User: The target is an archaeal ArsR family transcriptional regulator.

Target sequence: MEKNDIKEKLRDLVIEEEISPEHVEKIKRFIRLTKKGQIVFVTPKEKLPLRGQILLYLLGKKLAKELELVDKESASNEEISRGLDADYFQVTARLSELKSQNYVLSVERGEYIIVLARLKEILDRLESMIQEKV

Starting minibinder: SAGEDAEFMERPLEKFRRGELTSADLARMSEIFERVYARADEAARERLRFDLDDDFEGLIEDMIELLRRAAQ

Here is the predicted structure of the unmutated complex.
């Protein structure tokens, strides 16, 4: 068995972690970014449950980092609470739920990132959340 | 009372494990947290802050323990 054959087979295990143009078109319906990397909700955030707002905030942070508008892609519980103007206790509880569902990861104490491997599922869920809210 | 708060907190622990906590549950838990935190000494407050940031299930368990002690 050739070493190259094994190496090519092993590449099938690599998860795509890049944001595609199709993803960007869906994301633009919910948020935009300022030149300073601040997240602006195009869809009023009140139309989304807090879980959805947190996912979009972290997605926006990832995008801002990719565009080199901010220094890091992660956000703390405190940053998310301030950024969404949301209760700290509720933000922390919802982050813990999202982590258990593998939608977010903790990269250090109290710091979270979005799980890009689940991006399609996350966007589909966000679409569903909008359709459920009155 | 601390005893009533301790009994209440058993349901949110179970609901958290099943992913069934509501916003109303969390609002009431937050009120109980404020009472527990105000009552706690600095060592307990530090533990509560740590768990609030990093271990929400541990936070619920810590709150229950502190409430039970207060009810004795």
């Amino acid at each position: 068995m050739e070493k190259n054959d094994i190496k090519e087979k092993l590449r099938d295990l690599v998860i795509e972690e890049e944001i595609s143009p199709e993803h960007v078109e869906k994301i633009k319906r919910f948020i935009r970014l300022t030149k300073k990397g601040q997240i602006v909700f195009v869809t009023p955030k009140e139309k989304l449950p807090l879980r959805g707002q947190i996912l979009l905030y972290l997605l926006g942070k990832k995008l801002a980092k990719e565009l080199e508008l901010v220094d890091k892609e992660s956000a703390s519980n405190e940053e998310i609470s301030r950024g969404l103007d949301a209760d700290y206790f509720q933000v922390t509880a919802r982050l813990s739920e999202l982590k258990s569902q593998n939608y977010v990861l903790s990269v250090e104490r109290g710091e979270y990132i979005i799980v890009l491997a689940r991006l399609k599922e996350i966007l589909d869920r966000l679409e569903s959340m909008i359709q459920e809210k009155v | 009372s601390a005893g009533e708060d301790a009994e209440f907190m058993e349901r949110p622990l179970e609901k958290f494990r099943r992913g069934e906590l509501t916003s109303a549950d969390l609002a009431r838990m937050s009120e109980i947290f404020e009472r527990v935190y105000a009552r706690a000494d600095e060592a307990a407050r530090e533990r509560l802050r740590f768990d609030l940031d990093d271990d929400f299930e541990g936070l619920i368990e810590d709150m229950i323990e502190l409430l039970r002690r207060a009810a004795q």

Model: All structures and binding effects discussed here are computed, not measured.

User: The first trial is p.Phe50Tyr in binder helix 3, where phenylalanine rests against target Arg109. Is binding stronger or weaker?

Model: Neither; it is predicted to be about equal. Tyrosine keeps the contact, and its hydroxyl apparently adds little. The starting design remains the reference, the best so far, on which each trial builds.

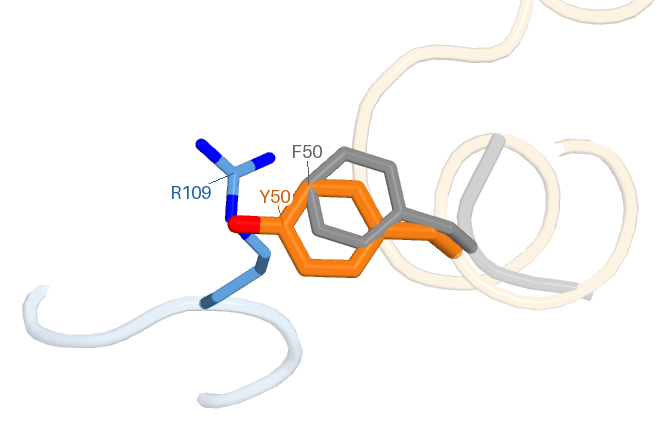
The p.Phe50Tyr change beside Arg109, with the old side chain gray, the new one orange and target residues blue. Each close-up shows one of several predicted models, with close polar atoms joined by dashes; some don't hold up in repeat predictions, and the text doesn't count them.

User: Binder Ser23, in helix 2, only grazes target Gln90 and Arg94. Does p.Ser23Asp enhance binding?

Model: Yes, predicted binding improves, and this becomes the reference. Aspartate forms a salt bridge with Arg94, the likely source of the gain. Elsewhere, binder Ser30 and the Phe50 backbone gain hydrogen bonds to target Asp87 and Arg109 respectively, and binder Met63 reaches target Phe89.

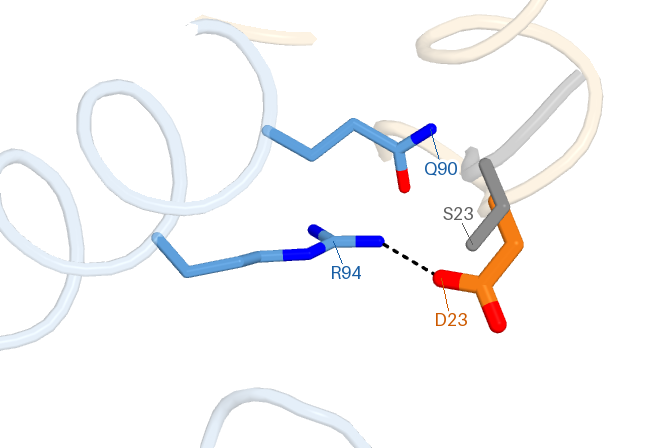
The p.Ser23Asp change with target Gln90 and Arg94.

User: In helix 2, binder Ala27 brushes target Gln90 and Met29 lies against target Phe89. Does binding get worse or better with p.Ala27Pro and p.Met29Phe together?

Model: Much worse, by prediction, with no reliable bound arrangement. Proline may disrupt the helix, or the rigid phenylalanine may crowd its neighbors; the pairing cannot separate these effects.

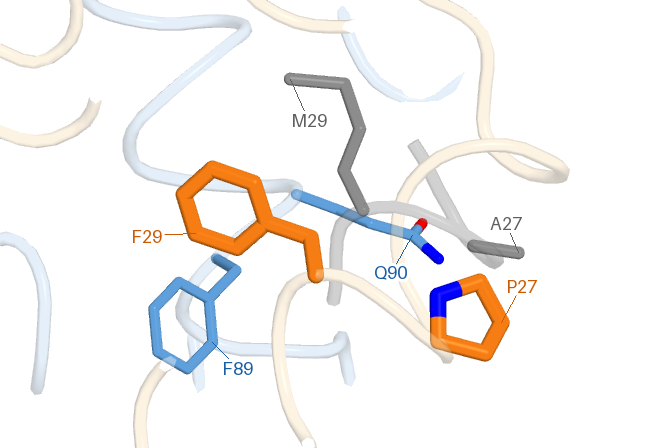
The p.Ala27Pro and p.Met29Phe changes with target Phe89 and Gln90.

User: Binder Phe33, also in helix 2, contacts target Phe89. I claim p.Phe33Ile would impair recognition. True?

Model: True; modelled recognition suffers badly. Isoleucine still touches Phe89, but binder Ser30 loses its hydrogen bond and Met63 its contact. A smaller, branched side chain probably fills this space less well than an aromatic ring.

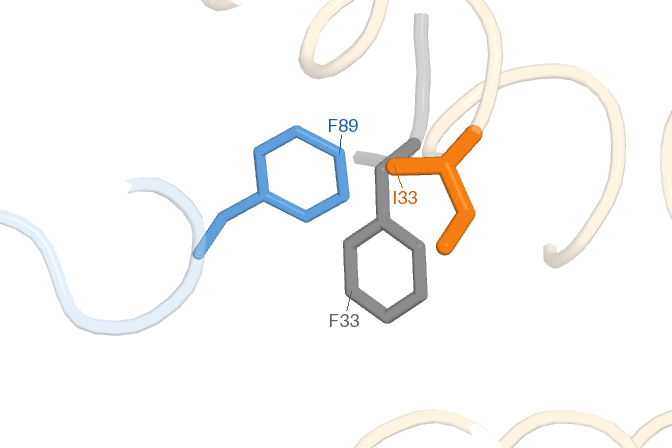
The p.Phe33Ile change with target Phe89.

User: Binder Leu21, in a loop, hydrogen-bonds through its backbone to target Arg94, as Phe50 does to Arg109. What would you expect from p.Leu21His with p.Phe50Leu?

Model: I would expect far weaker binding. Both backbone bonds disappear: His21 merely skims target Arg94 and Glu97, while Leu50 still leans on Arg109. The side chains may help position the backbone, but neither change can be blamed individually.

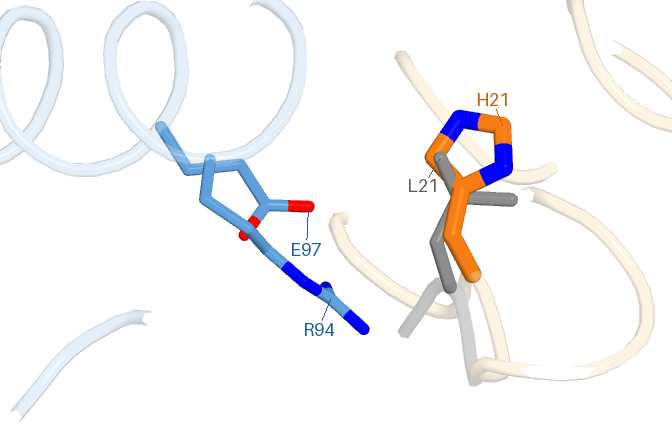
The p.Leu21His change with target Arg94 and Glu97.

User: Binder Leu59, in helix 4, sits against target Phe89. Does p.Leu59Phe strengthen binding?

Model: No, computed binding gets much weaker. The new ring still meets Phe89, and binder Asp53 and Asp54 gain hydrogen bonds, but the Ser30 and Met63 contacts go. Extra bulk probably disturbs the close fit around Phe89.

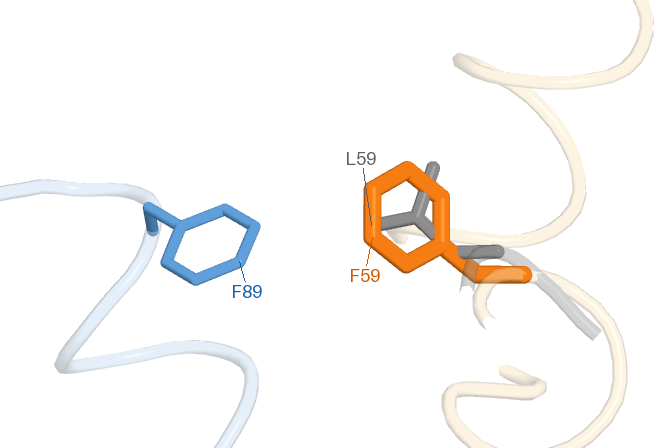
The p.Leu59Phe change with target Phe89.

User: Binder Leu26, in helix 2, nestles against target Gln90, Ala93 and Arg94. Is binding stronger or weaker with p.Leu26Gln?

Model: Far weaker in the prediction, which cannot place the binder confidently. A polar amide is probably a poor cover for the methyl group of Ala93 and the hydrocarbon parts of its neighbors.

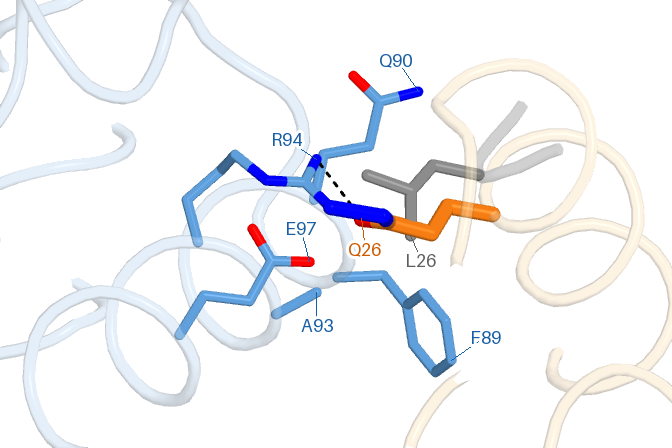
The p.Leu26Gln change with target Phe89, Gln90, Ala93, Arg94 and Glu97.

User: Does p.Leu26Ser, replacing that same leucine, enhance binding?

Model: No, it reduces predicted binding, though less severely than glutamine. Serine hydrogen-bonds to target Gln90 but gives up the leucine's packing, and binder Phe50 and Asp53 lose backbone bonds. The new bond, even with a salt bridge from binder Asp54 to target Arg109, apparently cannot compensate.

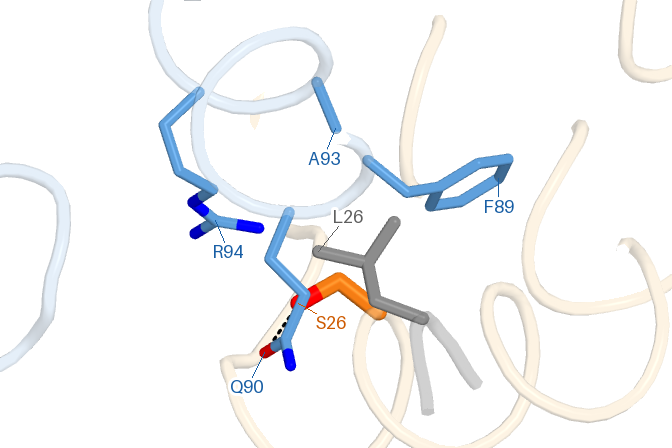
The p.Leu26Ser change with target Phe89, Gln90, Ala93 and Arg94.

User: Binder Phe50 holds target Arg109 through both packing and a backbone bond. Does binding get worse or better with p.Phe50Arg?

Model: Most likely neither, according to the prediction, so the reference stays. Arg50 makes no lasting target contact, while binder Asp54 gains a hydrogen bond to the backbone of target Gly110. The ring seems dispensable. The Ser30 and Met63 contacts vanish here too, so their loss alone cannot explain the earlier drops.

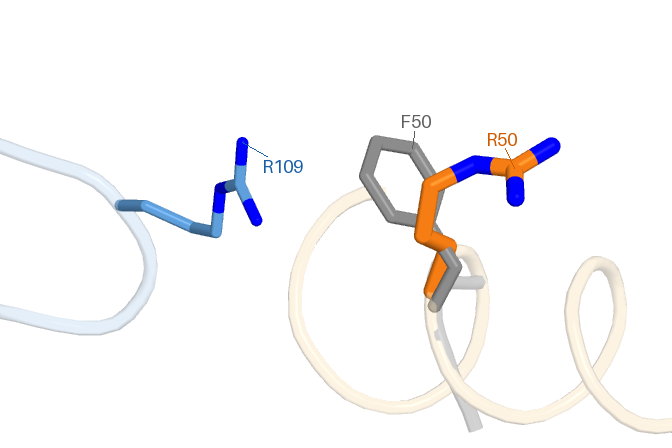
The p.Phe50Arg change with target Arg109.

User: Binder Leu52, in helix 3, touches target Tyr88, Phe89 and Thr92. Suppose I say p.Leu52Ile would impair recognition. True?

Model: Not true; predicted recognition improves, making this the reference. Isoleucine keeps Tyr88 and Thr92 but lets go of Phe89. Its branching may fit that surface better, though the contacts alone do not explain the gain.

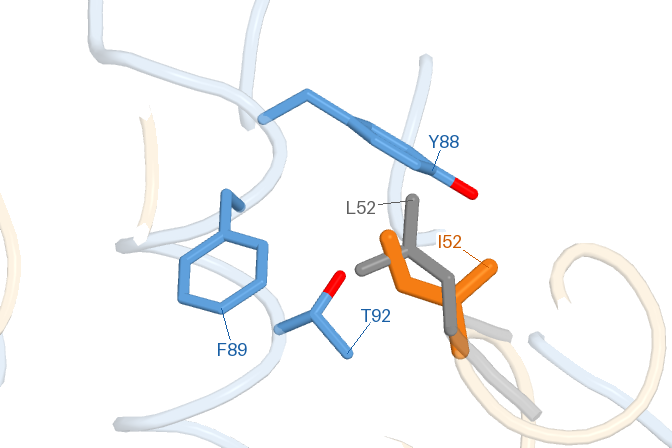
The p.Leu52Ile change with target Tyr88, Phe89 and Thr92.

User: What would you expect p.Leu26Arg to do, where binder leucine covers target Gln90, Ala93 and Arg94?

Model: Probably weaken binding greatly; no dependable complex is predicted. A long, positively charged side chain likely suits neither this snug site nor the neighboring Arg94.

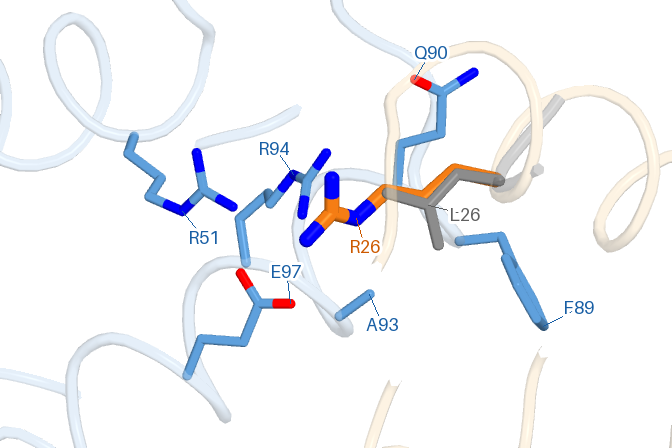
The p.Leu26Arg variant laid onto the earlier design's pose, with target Arg51, Phe89, Gln90, Ala93, Arg94 and Glu97.

User: Does p.Leu26Val, at that same site, strengthen binding?

Model: No, modelled binding gets much weaker. Valine touches target Phe89, Gln90 and Ala93 but misses Arg94, and binder Asp54 loses a salt bridge to target Lys99. Being hydrophobic seems insufficient: leucine's reach and shape probably matter, and valine is also less comfortable in helices.

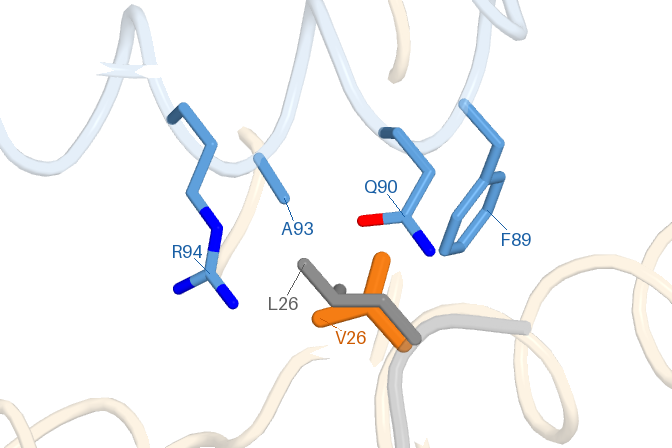
The p.Leu26Val change with target Phe89, Gln90, Ala93 and Arg94.

User: Binder Gly58, in helix 4, has no regular target contact. Stronger or weaker binding with p.Gly58Ile?

Model: Neither; the prediction is about equal, and the change is left out. Isoleucine also stays clear of the target. Binder Asp53 trades a backbone bond to target Tyr112 for one to Gly110, among other shifts with no apparent net effect.

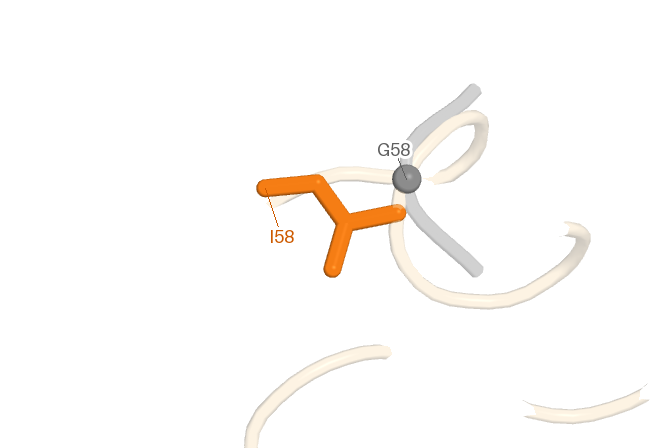
The p.Gly58Ile change, with no target residue close enough to draw.

User: Binder Phe16, in helix 1, lies on target Ser96 and Glu97, and Phe33 on target Phe89. Does p.Phe16Tyr with p.Phe33Lys enhance binding?

Model: No, it reduces computed binding. Tyr16 hydrogen-bonds to Ser96 but leaves Glu97, while Lys33 still touches Phe89. Losing the ring at 33 is a plausible cause, given the isoleucine result there, but neither change is tested alone.

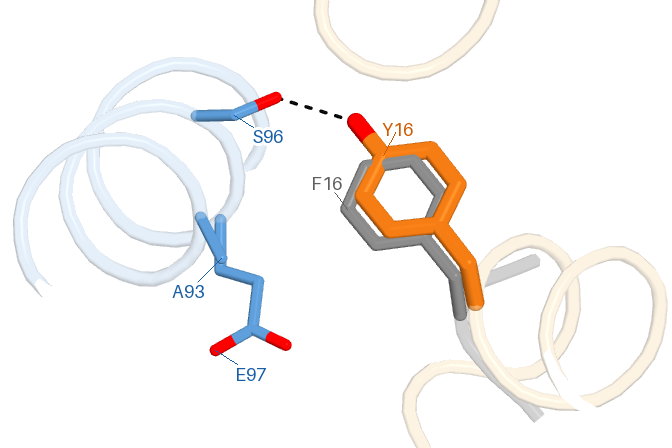
The p.Phe16Tyr change with target Ala93, Ser96 and Glu97.

User: Binder Glu7 and Pro12, in helix 1, make no persistent target contact. Does binding get worse or better with p.Glu7Ala and p.Pro12Gly?

Model: Better, in the prediction, and both enter the reference. Neither new residue engages the target, but binder Leu26 reaches target Phe89, the Ile52 backbone bonds to target Thr92, and Asp54 bonds to target Tyr112. Helix 1 may settle differently and adjust the fit indirectly; which change matters is unresolved.

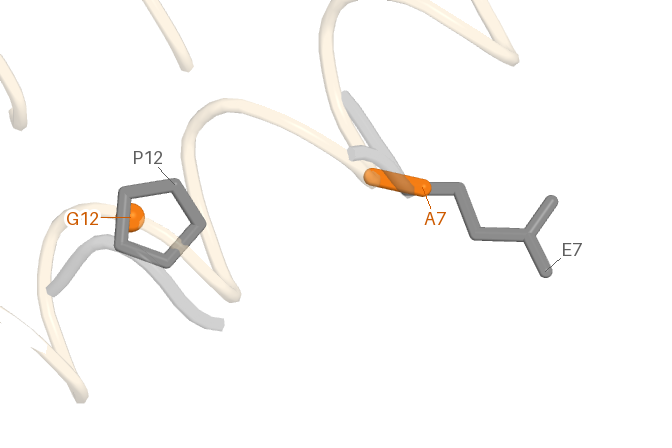
The p.Glu7Ala and p.Pro12Gly changes, with no target residue close enough to draw.

User: Binder Asp23 pairs with target Arg94, and Phe56, in helix 4, contacts target Phe89, Thr92 and Ala93. True or false: p.Asp23Glu with p.Phe56Tyr would impair recognition?

Model: True; predicted recognition is impaired. Glu23 loses the salt bridge. Tyr56 keeps its packing and hydrogen-bonds to the Phe89 backbone, but binder Ile52 and Asp53 lose backbone bonds. Glutamate may be too long, or the hydroxyl may shift the fit; either could be responsible.

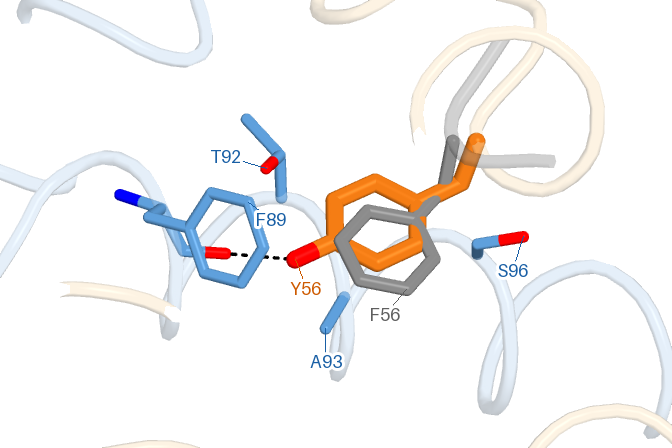
The p.Phe56Tyr change with target Phe89, Thr92, Ala93 and Ser96.

User: Binder Ala70, late in helix 4, has no steady hold on the target. What would you expect p.Ala70Leu to do?

Model: Probably nothing; computed binding is about the same, and the reference stands. Leucine makes no stable contact either, so its extra hydrophobic surface presumably goes unused.

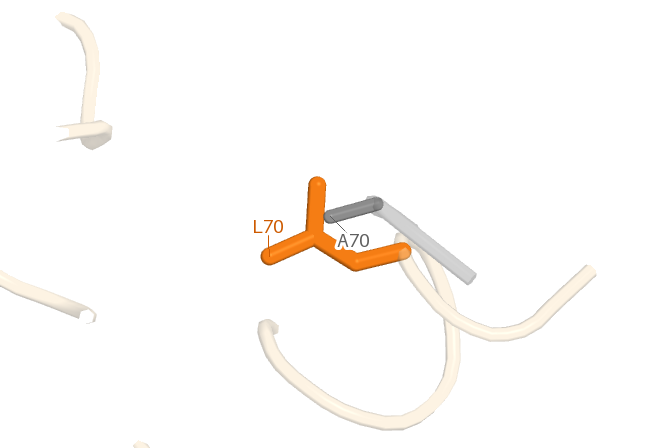
The p.Ala70Leu change, with no target residue close enough to draw.

User: Binder Gly58 still sits off the interface. Does p.Gly58Ile strengthen binding in the current reference?

Model: No, predicted binding again stays about the same, and glycine is kept. Ile58 remains out of contact, and binder Asp53 again switches from target Tyr112 to Gly110, suggesting those arrangements are comparable.

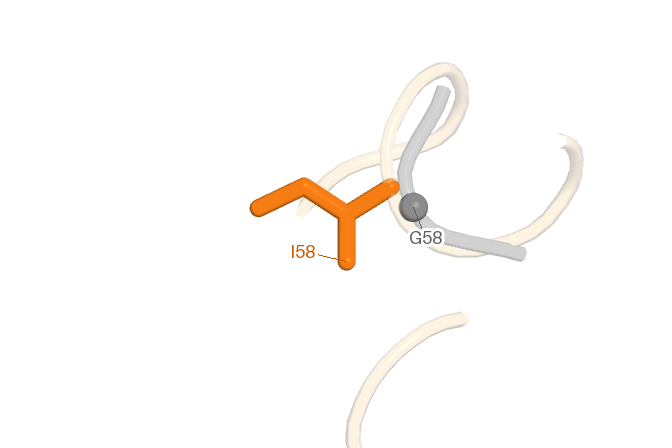
The p.Gly58Ile change in the updated reference, with no target residue close enough to draw.

User: Which design is best overall?

Model: The one carrying p.Glu7Ala, p.Pro12Gly, p.Ser23Asp and p.Leu52Ile. It is predicted to bind far better than the start, with a confidently modelled interface.

Final sequence: SAGEDAAFMERGLEKFRRGELTDADLARMSEIFERVYARADEAARERLRFDIDDDFEGLIEDMIELLRRAAQ

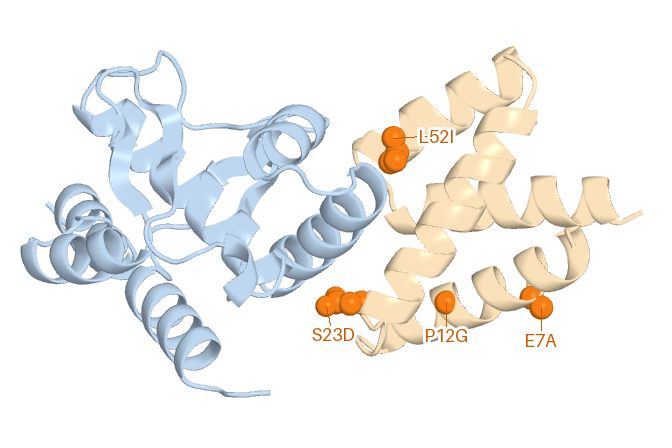
The final complex, with the target pale blue, the binder pale orange and side chains that differ from the start as orange spheres.

User: What does this target want from a binder?

Model: The predictions favor a closely fitted hydrophobic cluster around target Phe89, formed by binder Leu26, Met29, Phe33, Phe56, Leu59 and Ile60. Shape matters: leucine beats every alternative tried at 26, phenylalanine beats isoleucine at 33, and leucine beats phenylalanine at 59. Beside that cluster, they favor isoleucine at 52 against target Tyr88 and Thr92, and aspartate at 23 opposite target Arg94.

The best design also keeps binder Phe16 on target Ser96 and Glu97, the Leu21 backbone bond to target Arg94, and hydrogen bonds from Asp53 and Asp54 to target tyrosines. Binder positions 50, 58 and 70 look tolerant, while alanine at 7 and glycine at 12 are supported only as a pair.

The predictions argue against polar, charged or shorter residues at 26, extra bulk at 59, and trading good packing for a hydrogen bond. Proline within helix 2 and histidine at 21 also look risky, though each appears only alongside another change.